Nanobody variants against an archaeal BFD-like protein

The target was a BFD-like [2Fe-2S]-binding domain-containing protein from Archaea.

Target sequence: MTSTVKVNMRVCDKKCRITATHKENGDLIEIVSDCSKLQKMGEDLKEVSSDDIMDVYHSRIMSPEVRGNVCFECLAVPAVFNAAWLEEGMISKNLARKSGSNSVEFDEL

Starting nanobody, numbered sequentially along the chain: QLQLVESGGGLVQAGGSMRLSCAASRNIINYLMGWHRQAPGKQRELVAKIFRDRISYADSVKGRFTISRDNTKNTVYLQMNSLKVEDTAVYYCAAFSPRIGYRYWGQGTQVTVSS

A model of the two together, with the target as the first chain:
């Protein structure tokens, strides 16, 4: 089984698709992007453990070794968590379908 | 905060059965609930987890243990059958939600399986 989320970073015109695949004690992670920083992160993050997705404050996903130079404003890092949580059933699939997406929108500029 | 209180542990003969309960201080319908255990000198390990209709077990307990939940009582159960001496451990209840980002833990309940 797999779950996929997409990120569209319009400020830098980059896109990312993150796929989480269930495995015992975690998930396999695939990151496909036209952003070289996210490509590098994807080389360093082939899998996440249950601890990585259930303790965000001590997760490897947030570590300098994994994030590298990924922009802090980029939504791809939280999207890794969302893909894994969706695959593990921690996000309601019915609610995800109805909602379609979450977003950060620039407002009243 | 979410508080978790385990109960039902104790001494049991090998081959016997025991049921653990975990009472939560608030509604748990949107939490991933789990049972973990820690034997002396070993790391804490996942035993079983449940979220909505998804259930998962460690290989070492498949077919012998059953996790269930009663959302009206905010309680999660672990039915343990065909107990073995190696099941001896402190059993912990845990709750996780993406809205929190980390797990809440109970204080644990001792299960001792004698031969």
């Amino acid at each position: 089984m797999t779950s996929t989320v997409k990120v569209n970073m319009r400020v830098c015109d980059k896109k990312c698709r993150i796929t989480a695949t269930h495995k015992e004690n975690g998930d396999l992670i695939e990151i496909v992007s036209d952003c070289s920083k996210l490509q590098k992160m994807g080389e360093d993050l082939k899998e996440v453990s249950s601890d990585d997705i259930m303790d965000v404050y001590h997760s490897r996903i947030m570590s300098p070794e994994v994030r590298g130079n990924v922009c802090f404003e980029c939504l791809a890092v939280p999207a890794v968590f969302n893909a894994a949580w969706l695959e593990e059933g921690m996000i309601s699939k019915n609610l995800a379908r109805k909602s379609g997406s979450n977003s950060v929108e620039f407002d009243e500029l | 905060q979410l508080q978790l209180v385990e109960s039902g542990g104790g001494l049991v003969q090998a081959g016997g059965s025991m049921r653990l309960s975990c009472a939560a201080s608030r509604n748990i319908i949107n939490y991933l609930m789990g049972w973990h255990r820690q034997a002396p000198g070993k790391q804490r390990e996942l035993v079983a987890k449940i979220f909505r209709d998804r259930i998962s077990y460690a290989d070492s307990v498949k077919g012998r243990f059953t996790i269930s939940r009663d959302n009206t009582k905010n309680t999660v159960y672990l039915q343990m059958n065909s107990l073995k001496v190696e099941d001896t451990a402190v059993y912990y209840c845990a709750a996780f939600s993406p809205r929190i980002g980390y797990r809440y833990w109970g204080q644990g309940t001792q299960v001792t399986v004698s031969s």

All structures and binding outcomes here were computed, with no affinity measurements behind them.

The first mutant changed arginine 103 to tyrosine in the nanobody's CDR3. Arg103 had formed a salt bridge with target Asp51, and had both rested against target Met54 and shared a backbone hydrogen bond with it. The predicted effect was negative, so the starting sequence remained the working design. The mutant had no reliable placement on the target, leaving it unclear whether the missing charge or the bulky ring was responsible.

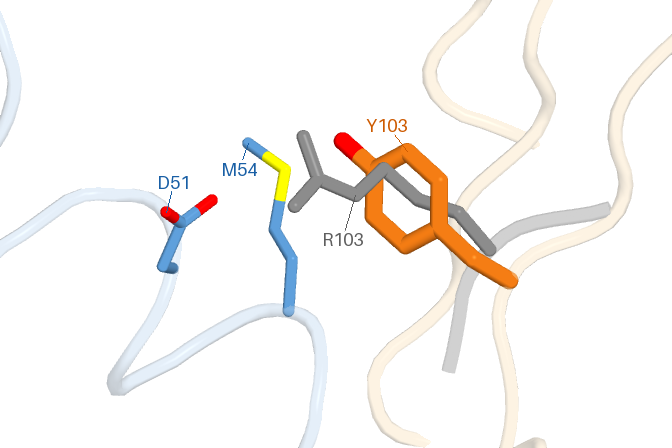
Arginine 103 to tyrosine, overlaid on the earlier pose, with the old side chain in gray, the new one in orange, and target Asp51 and Met54 in blue. These views use one predicted model apiece and draw its polar contacts as dashes; only those that persist from model to model count as bonds in the text.

Phenylalanine 96 to leucine replaced a CDR3 ring that lay against target Met54, Trp85 and Met90. This had a negative predicted effect, and no dependable complex emerged. Leucine is hydrophobic too, but it probably could not cover this nonpolar patch as the broad, flat ring had.

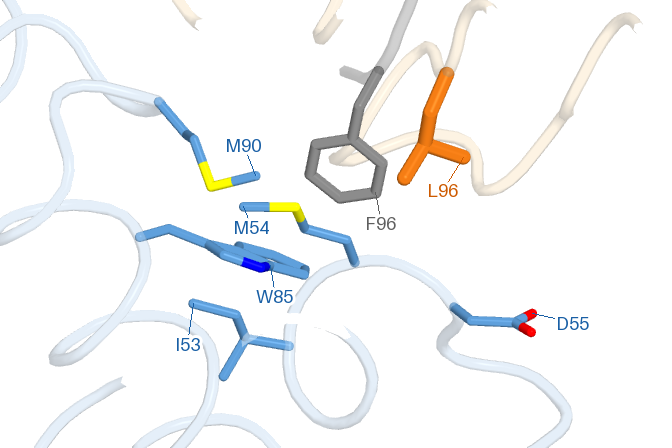
Phenylalanine 96 to leucine, near target Met54, Trp85 and Met90.

In CDR2, arginine 54 to valine removed a side chain that hydrogen bonded to the backbone of target Glu87 and Glu88 and leaned on Glu88. The predicted effect was negative. The binding geometry became uncertain, perhaps because a short, nonpolar side chain could not donate hydrogen bonds to the end of that target helix.

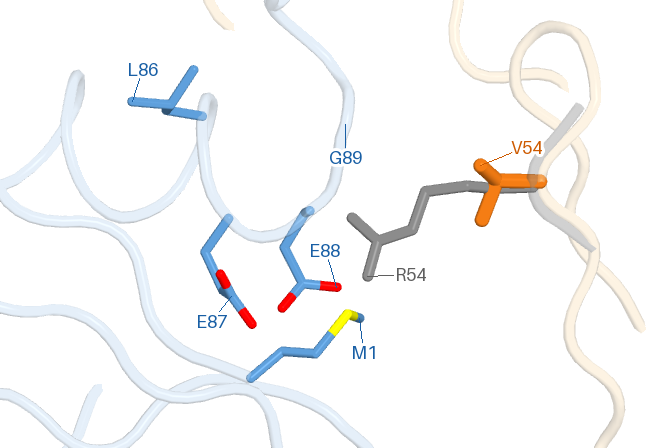
Arginine 54 to valine, overlaid on the earlier pose beside target Glu87, Glu88 and Gly89.

Phenylalanine 96 to asparagine put a small amide where the ring had met target Met54, Trp85 and Met90. The effect was predicted to be negative, and the mutant could not be positioned with confidence. Burying a polar group among these hydrophobic side chains would likely have cost hydration while returning little packing.

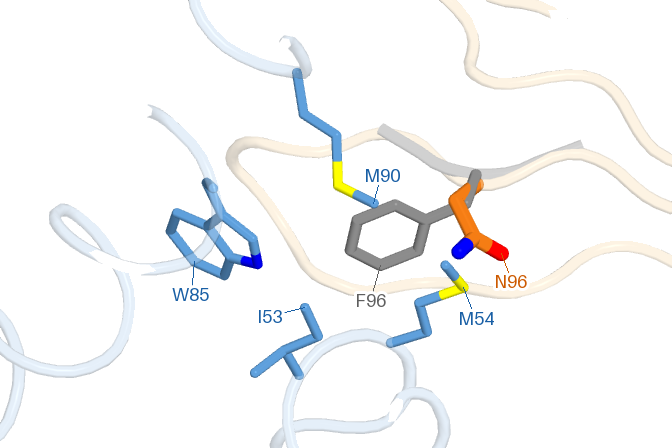
Phenylalanine 96 to asparagine, superimposed on the earlier pose with target Met54, Trp85 and Met90.

Arginine 52 to glutamate reversed the charge of a CDR2 residue that only grazed target Ser92. The predicted effect was positive, and this mutant became the working design. Glu52 settled against Ser92 and hydrogen bonded to it. Elsewhere, binder Arg54 lost its bond to the backbone of target Glu87, and binder Asp59 no longer sat near the like charge of target Glu24. Both the new bond and the reduced repulsion may have contributed.

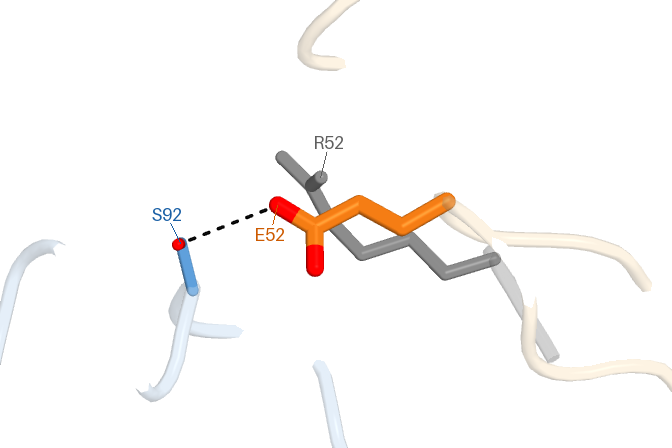
Arginine 52 to glutamate, next to target Ser92.

With Glu52 in place, proline 98 to alanine altered a CDR3 residue in contact with target Trp85 and Met90. The predicted effect was neutral, and the replacement was not kept. Ala98 still touched Trp85 but no longer reached Met90, suggesting that neither this contact nor the rigidity of proline was essential.

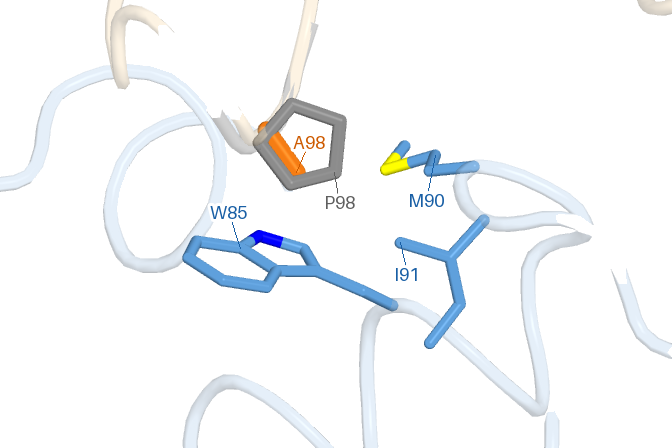
Proline 98 to alanine, with target Trp85, Met90 and Ile91.

Glycine 101 to leucine added a side chain where the CDR3 backbone had hydrogen bonded to the backbone of target Val56. A large negative effect was predicted, with no trustworthy bound arrangement. Leucine may have crowded the close approach of the two chains, or prevented a loop conformation available to glycine.

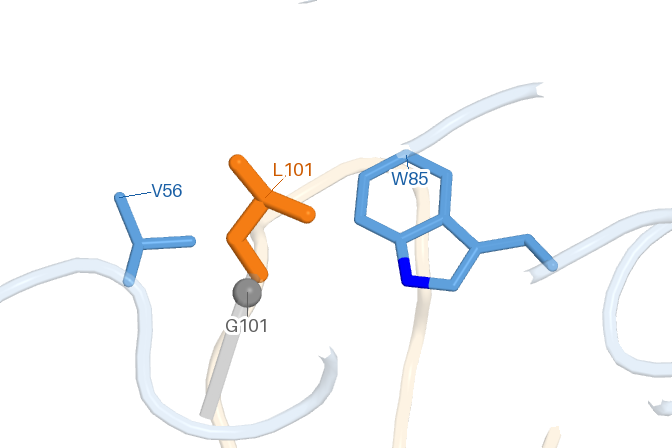
Glycine 101 to leucine, near target Val56 and Trp85.

Serine 56 to histidine changed a CDR2 position that had no consistent contact with the target. The predicted effect was neutral, so the working design kept serine. Histidine found no lasting partner either, presumably because the position lay outside the interface.

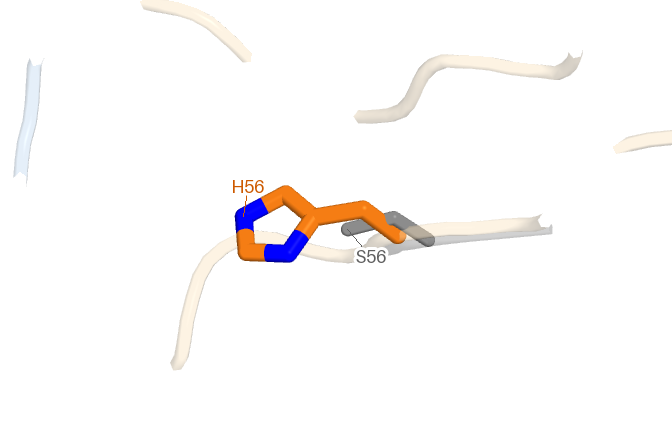
Serine 56 to histidine, with no target residue near enough to be shown.

Glycine 101 to alanine added a methyl group to the residue whose backbone paired with target Val56. The predicted effect was strongly negative, and the complex could not be modelled reliably. Since alanine fared as badly as leucine, the position seemed to require either glycine's backbone freedom or the complete absence of a side chain.

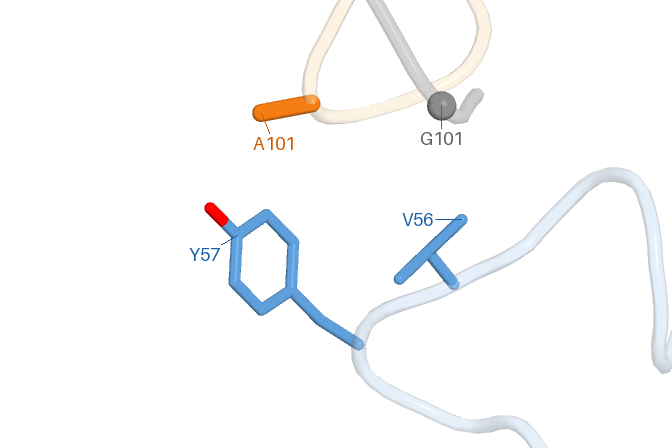
Glycine 101 to alanine, beside target Val56 and Tyr57.

Tyrosine 102 to leucine replaced the CDR3 ring that rested on target Tyr57. Here the predicted effect was negative. Leu102 touched target Asp55 as well as Tyr57, and binder Arg54 regained its bond to the backbone of target Glu87, so the contacts did not explain the decline. An aromatic partner may simply have suited Tyr57 better.

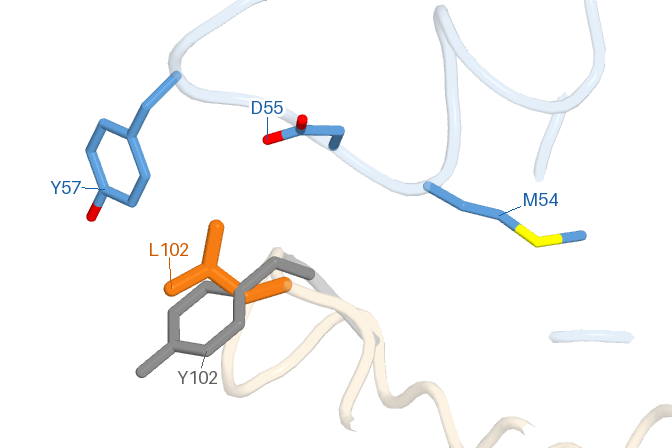
Tyrosine 102 to leucine, with target Met54, Asp55 and Tyr57.

Arginine 103 to glutamate reversed the charge of the residue that paired with target Asp51 and held target Met54 through backbone and side chain. The predicted effect was large and negative. No credible pose was obtained, but a carboxylate near Asp51 would be expected to turn attraction into repulsion.

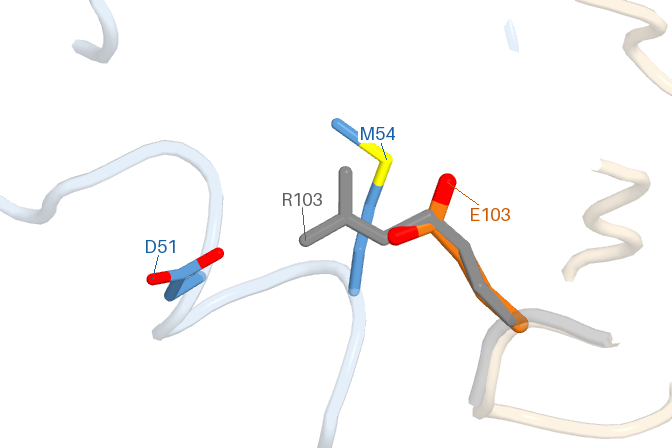
Arginine 103 to glutamate, overlaid on the earlier pose near target Asp51 and Met54.

A double mutant combined phenylalanine 51 to tyrosine with arginine 103 to methionine. Phe51, in CDR2, had lain along target Gly89, Met90 and Ile91, while Arg103 had engaged target Asp51 and Met54. Together they had a strongly negative predicted effect, and the nanobody's placement was uncertain. The added hydroxyl may have fitted poorly against the target loop, or methionine may have been unsuitable at 103; the two could not be separated.

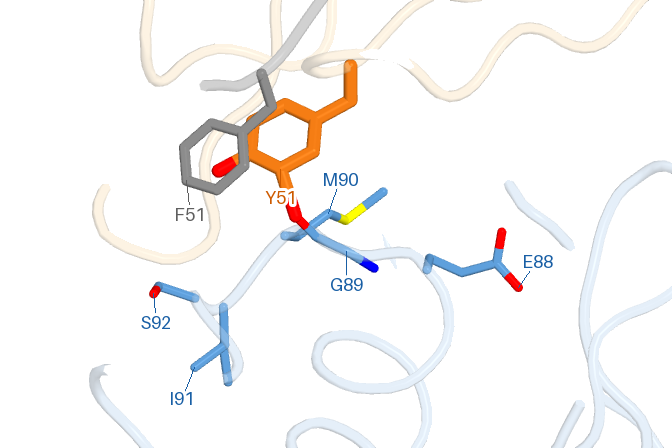
Phenylalanine 51 to tyrosine, along target residues Glu88 to Ser92.

Phenylalanine 51 to arginine was paired with arginine 103 to alanine, again replacing the ring on target Gly89, Met90 and Ile91 and the side chain on target Asp51 and Met54. The predicted effect was positive, and both replacements joined Glu52 in the working design. Arg51 lay against Met90, and Ala103 kept the backbone bond to Met54 without the salt bridge. Binder His36 now touched Met54, binder Leu46 made a backbone hydrogen bond to target Asn25, and binder Lys49 bonded to the backbone of target Glu88, while Glu52 lost its hold on target Ser92. The pair may have let the nanobody shift and bring its framework closer, though neither replacement could be credited alone.

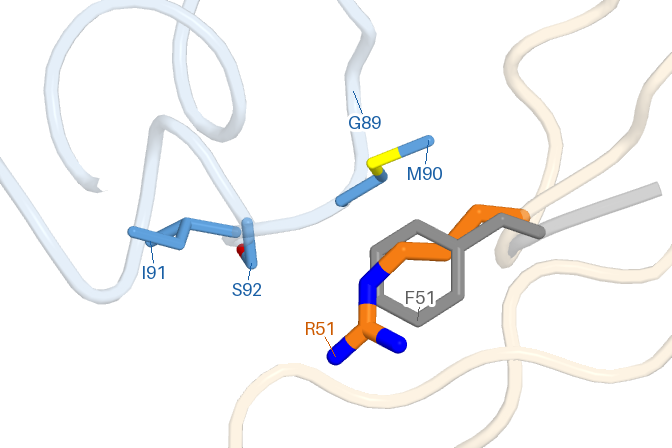
Phenylalanine 51 to arginine, beside target Gly89, Met90, Ile91 and Ser92.

Arginine 51 to phenylalanine and alanine 103 to glutamine were then made together. Arg51 had touched target Met90, and Ala103 had bonded to the backbone of target Met54. The combination gave a negative predicted effect. Phe51 spread along target Gly89 through Ser92, Gln103 added packing on Met54, binder Glu52 recovered Ser92, and binder Arg54 met Gly89. However, the contacts of binder His36 and Leu46 disappeared, hinting that the framework's approach was worth more than the extra loop contacts.

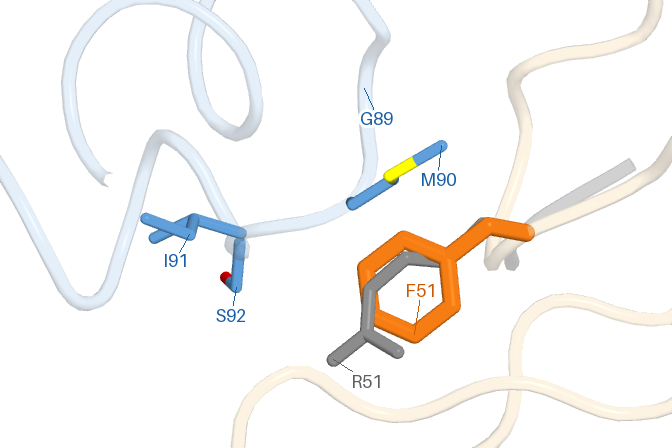
Arginine 51 to phenylalanine, along target residues Gly89 to Ser92.

Phenylalanine 96 to tyrosine added a hydroxyl to the ring seated among target Met54, Trp85 and Met90. The predicted effect was strongly negative, and no convincing complex was found. The patch probably offered neither room nor a hydrogen-bond partner for the hydroxyl, so aromatic character alone was not enough.

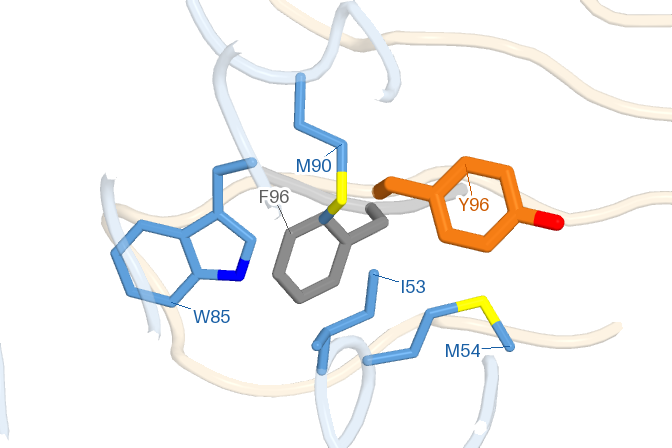
Phenylalanine 96 to tyrosine, with target Ile53, Met54, Trp85 and Met90.

Another mutant joined phenylalanine 96 to methionine with alanine 103 to phenylalanine. Phe96 had contacted target Met54, Trp85 and Met90, and Ala103 had paired with the Met54 backbone. The predicted effect was negative by a wide margin, with the binding mode left unresolved. Losing the ring at 96 and adding bulk at 103 were both plausible causes, given the earlier single mutants.

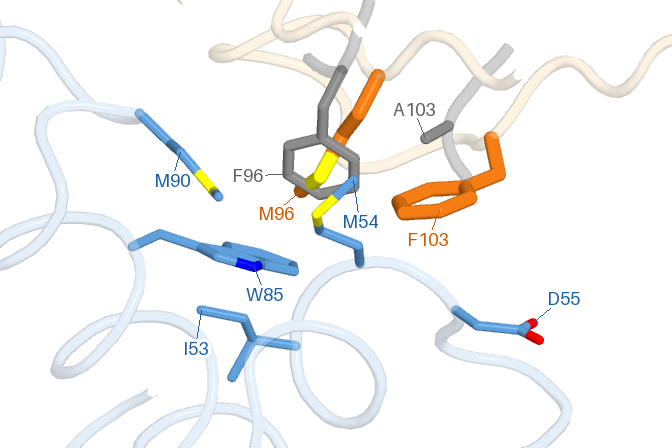
Phenylalanine 96 to methionine and alanine 103 to phenylalanine, around target Met54, Trp85 and Met90.

Proline 98 to alanine was tried on the working design that now held Arg51 and Ala103, where Pro98 still touched target Trp85 and Met90. The predicted effect was neutral, and proline stayed. Ala98 retained only Trp85, while binder Arg51 gained a hydrogen bond to the Met90 backbone. The position thus appeared to tolerate alanine in both backgrounds.

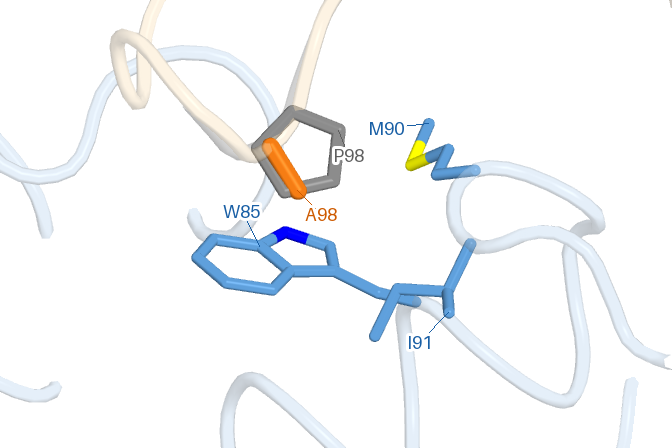
Proline 98 to alanine, near target Trp85, Met90 and Ile91.

In CDR1, leucine 32 to valine shortened a side chain that leaned on target Met90. A positive effect was predicted, and Val32 entered the working design. Valine preserved the Met90 contact, and binder Asp59 gained a backbone hydrogen bond to target Glu24. The smaller hydrophobic residue may have allowed the two surfaces to settle closer together.

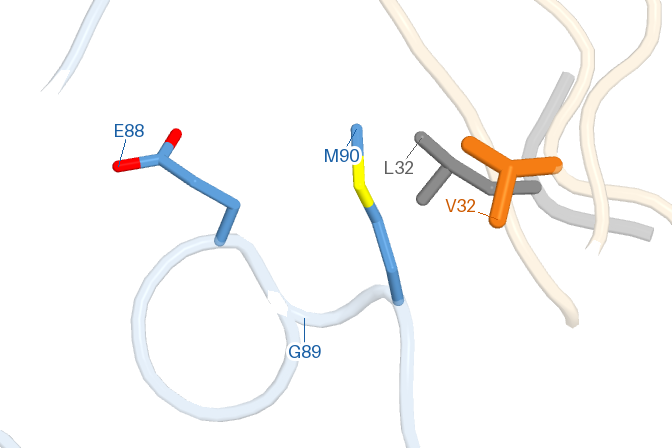
Leucine 32 to valine, beside target Glu88, Gly89 and Met90.

Tyrosine 102 to glutamate was combined with alanine 103 to valine. Tyr102 had rested on target Asp55 and Tyr57, and Ala103 had shared a backbone bond with target Met54. The predicted effect was strongly negative. Glu102 only brushed Met54, and Val103 touched it without the backbone bond. The binder's framework also lost the His36 and Leu46 contacts and a salt bridge from Arg44 to target Asp51. An acid near Asp55 and a branched residue at 103 could each have displaced this stretch of CDR3.

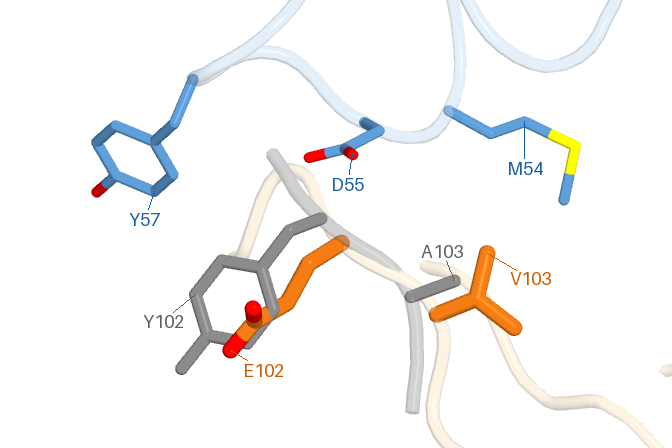
Tyrosine 102 to glutamate and alanine 103 to valine, with target Met54, Asp55 and Tyr57.

The best design overall carried leucine 32 to valine, phenylalanine 51 to arginine, arginine 52 to glutamate and arginine 103 to alanine. Relative to the start, the predicted effect was large and positive, although the modelled interface was only moderately confident.

Final sequence: QLQLVESGGGLVQAGGSMRLSCAASRNIINYVMGWHRQAPGKQRELVAKIREDRISYADSVKGRFTISRDNTKNTVYLQMNSLKVEDTAVYYCAAFSPRIGYAYWGQGTQVTVSS

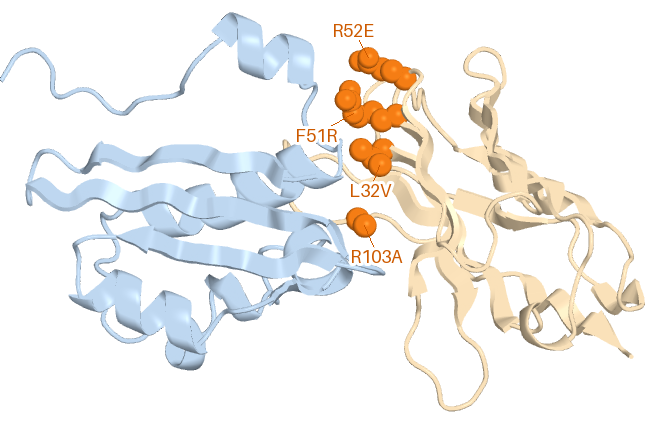
The whole final complex, with the target in pale blue, the nanobody in pale orange, and side chains that differ from the start as orange spheres.

The predictions favored a binder that covered target Met54, Trp85 and Met90 with phenylalanine at 96, supported by valine rather than leucine at 32 and by proline or alanine at 98. They also favored a CDR3 backbone paired with target Val56 and Met54, with glycine at 101 and tyrosine at 102 against target Tyr57. Alanine at 103 and arginine at 51 were favored as a pair, in a pose where binder His36 and Trp105 met Met54 and binder Arg44 supplied the salt bridge to target Asp51.

At the polar edge, the preferred binder kept Lys49 against target Glu88 and had arginine rather than valine at 54 and glutamate rather than arginine at 52. The latter two preferences came from earlier poses: in the final model Glu52 no longer held target Ser92, and Arg54 sat near the like charge of target Lys93. The predictions disfavored smaller or more polar residues at 96, even a small side chain at 101, loss of the ring at 102, and an acidic or aromatic residue at 103.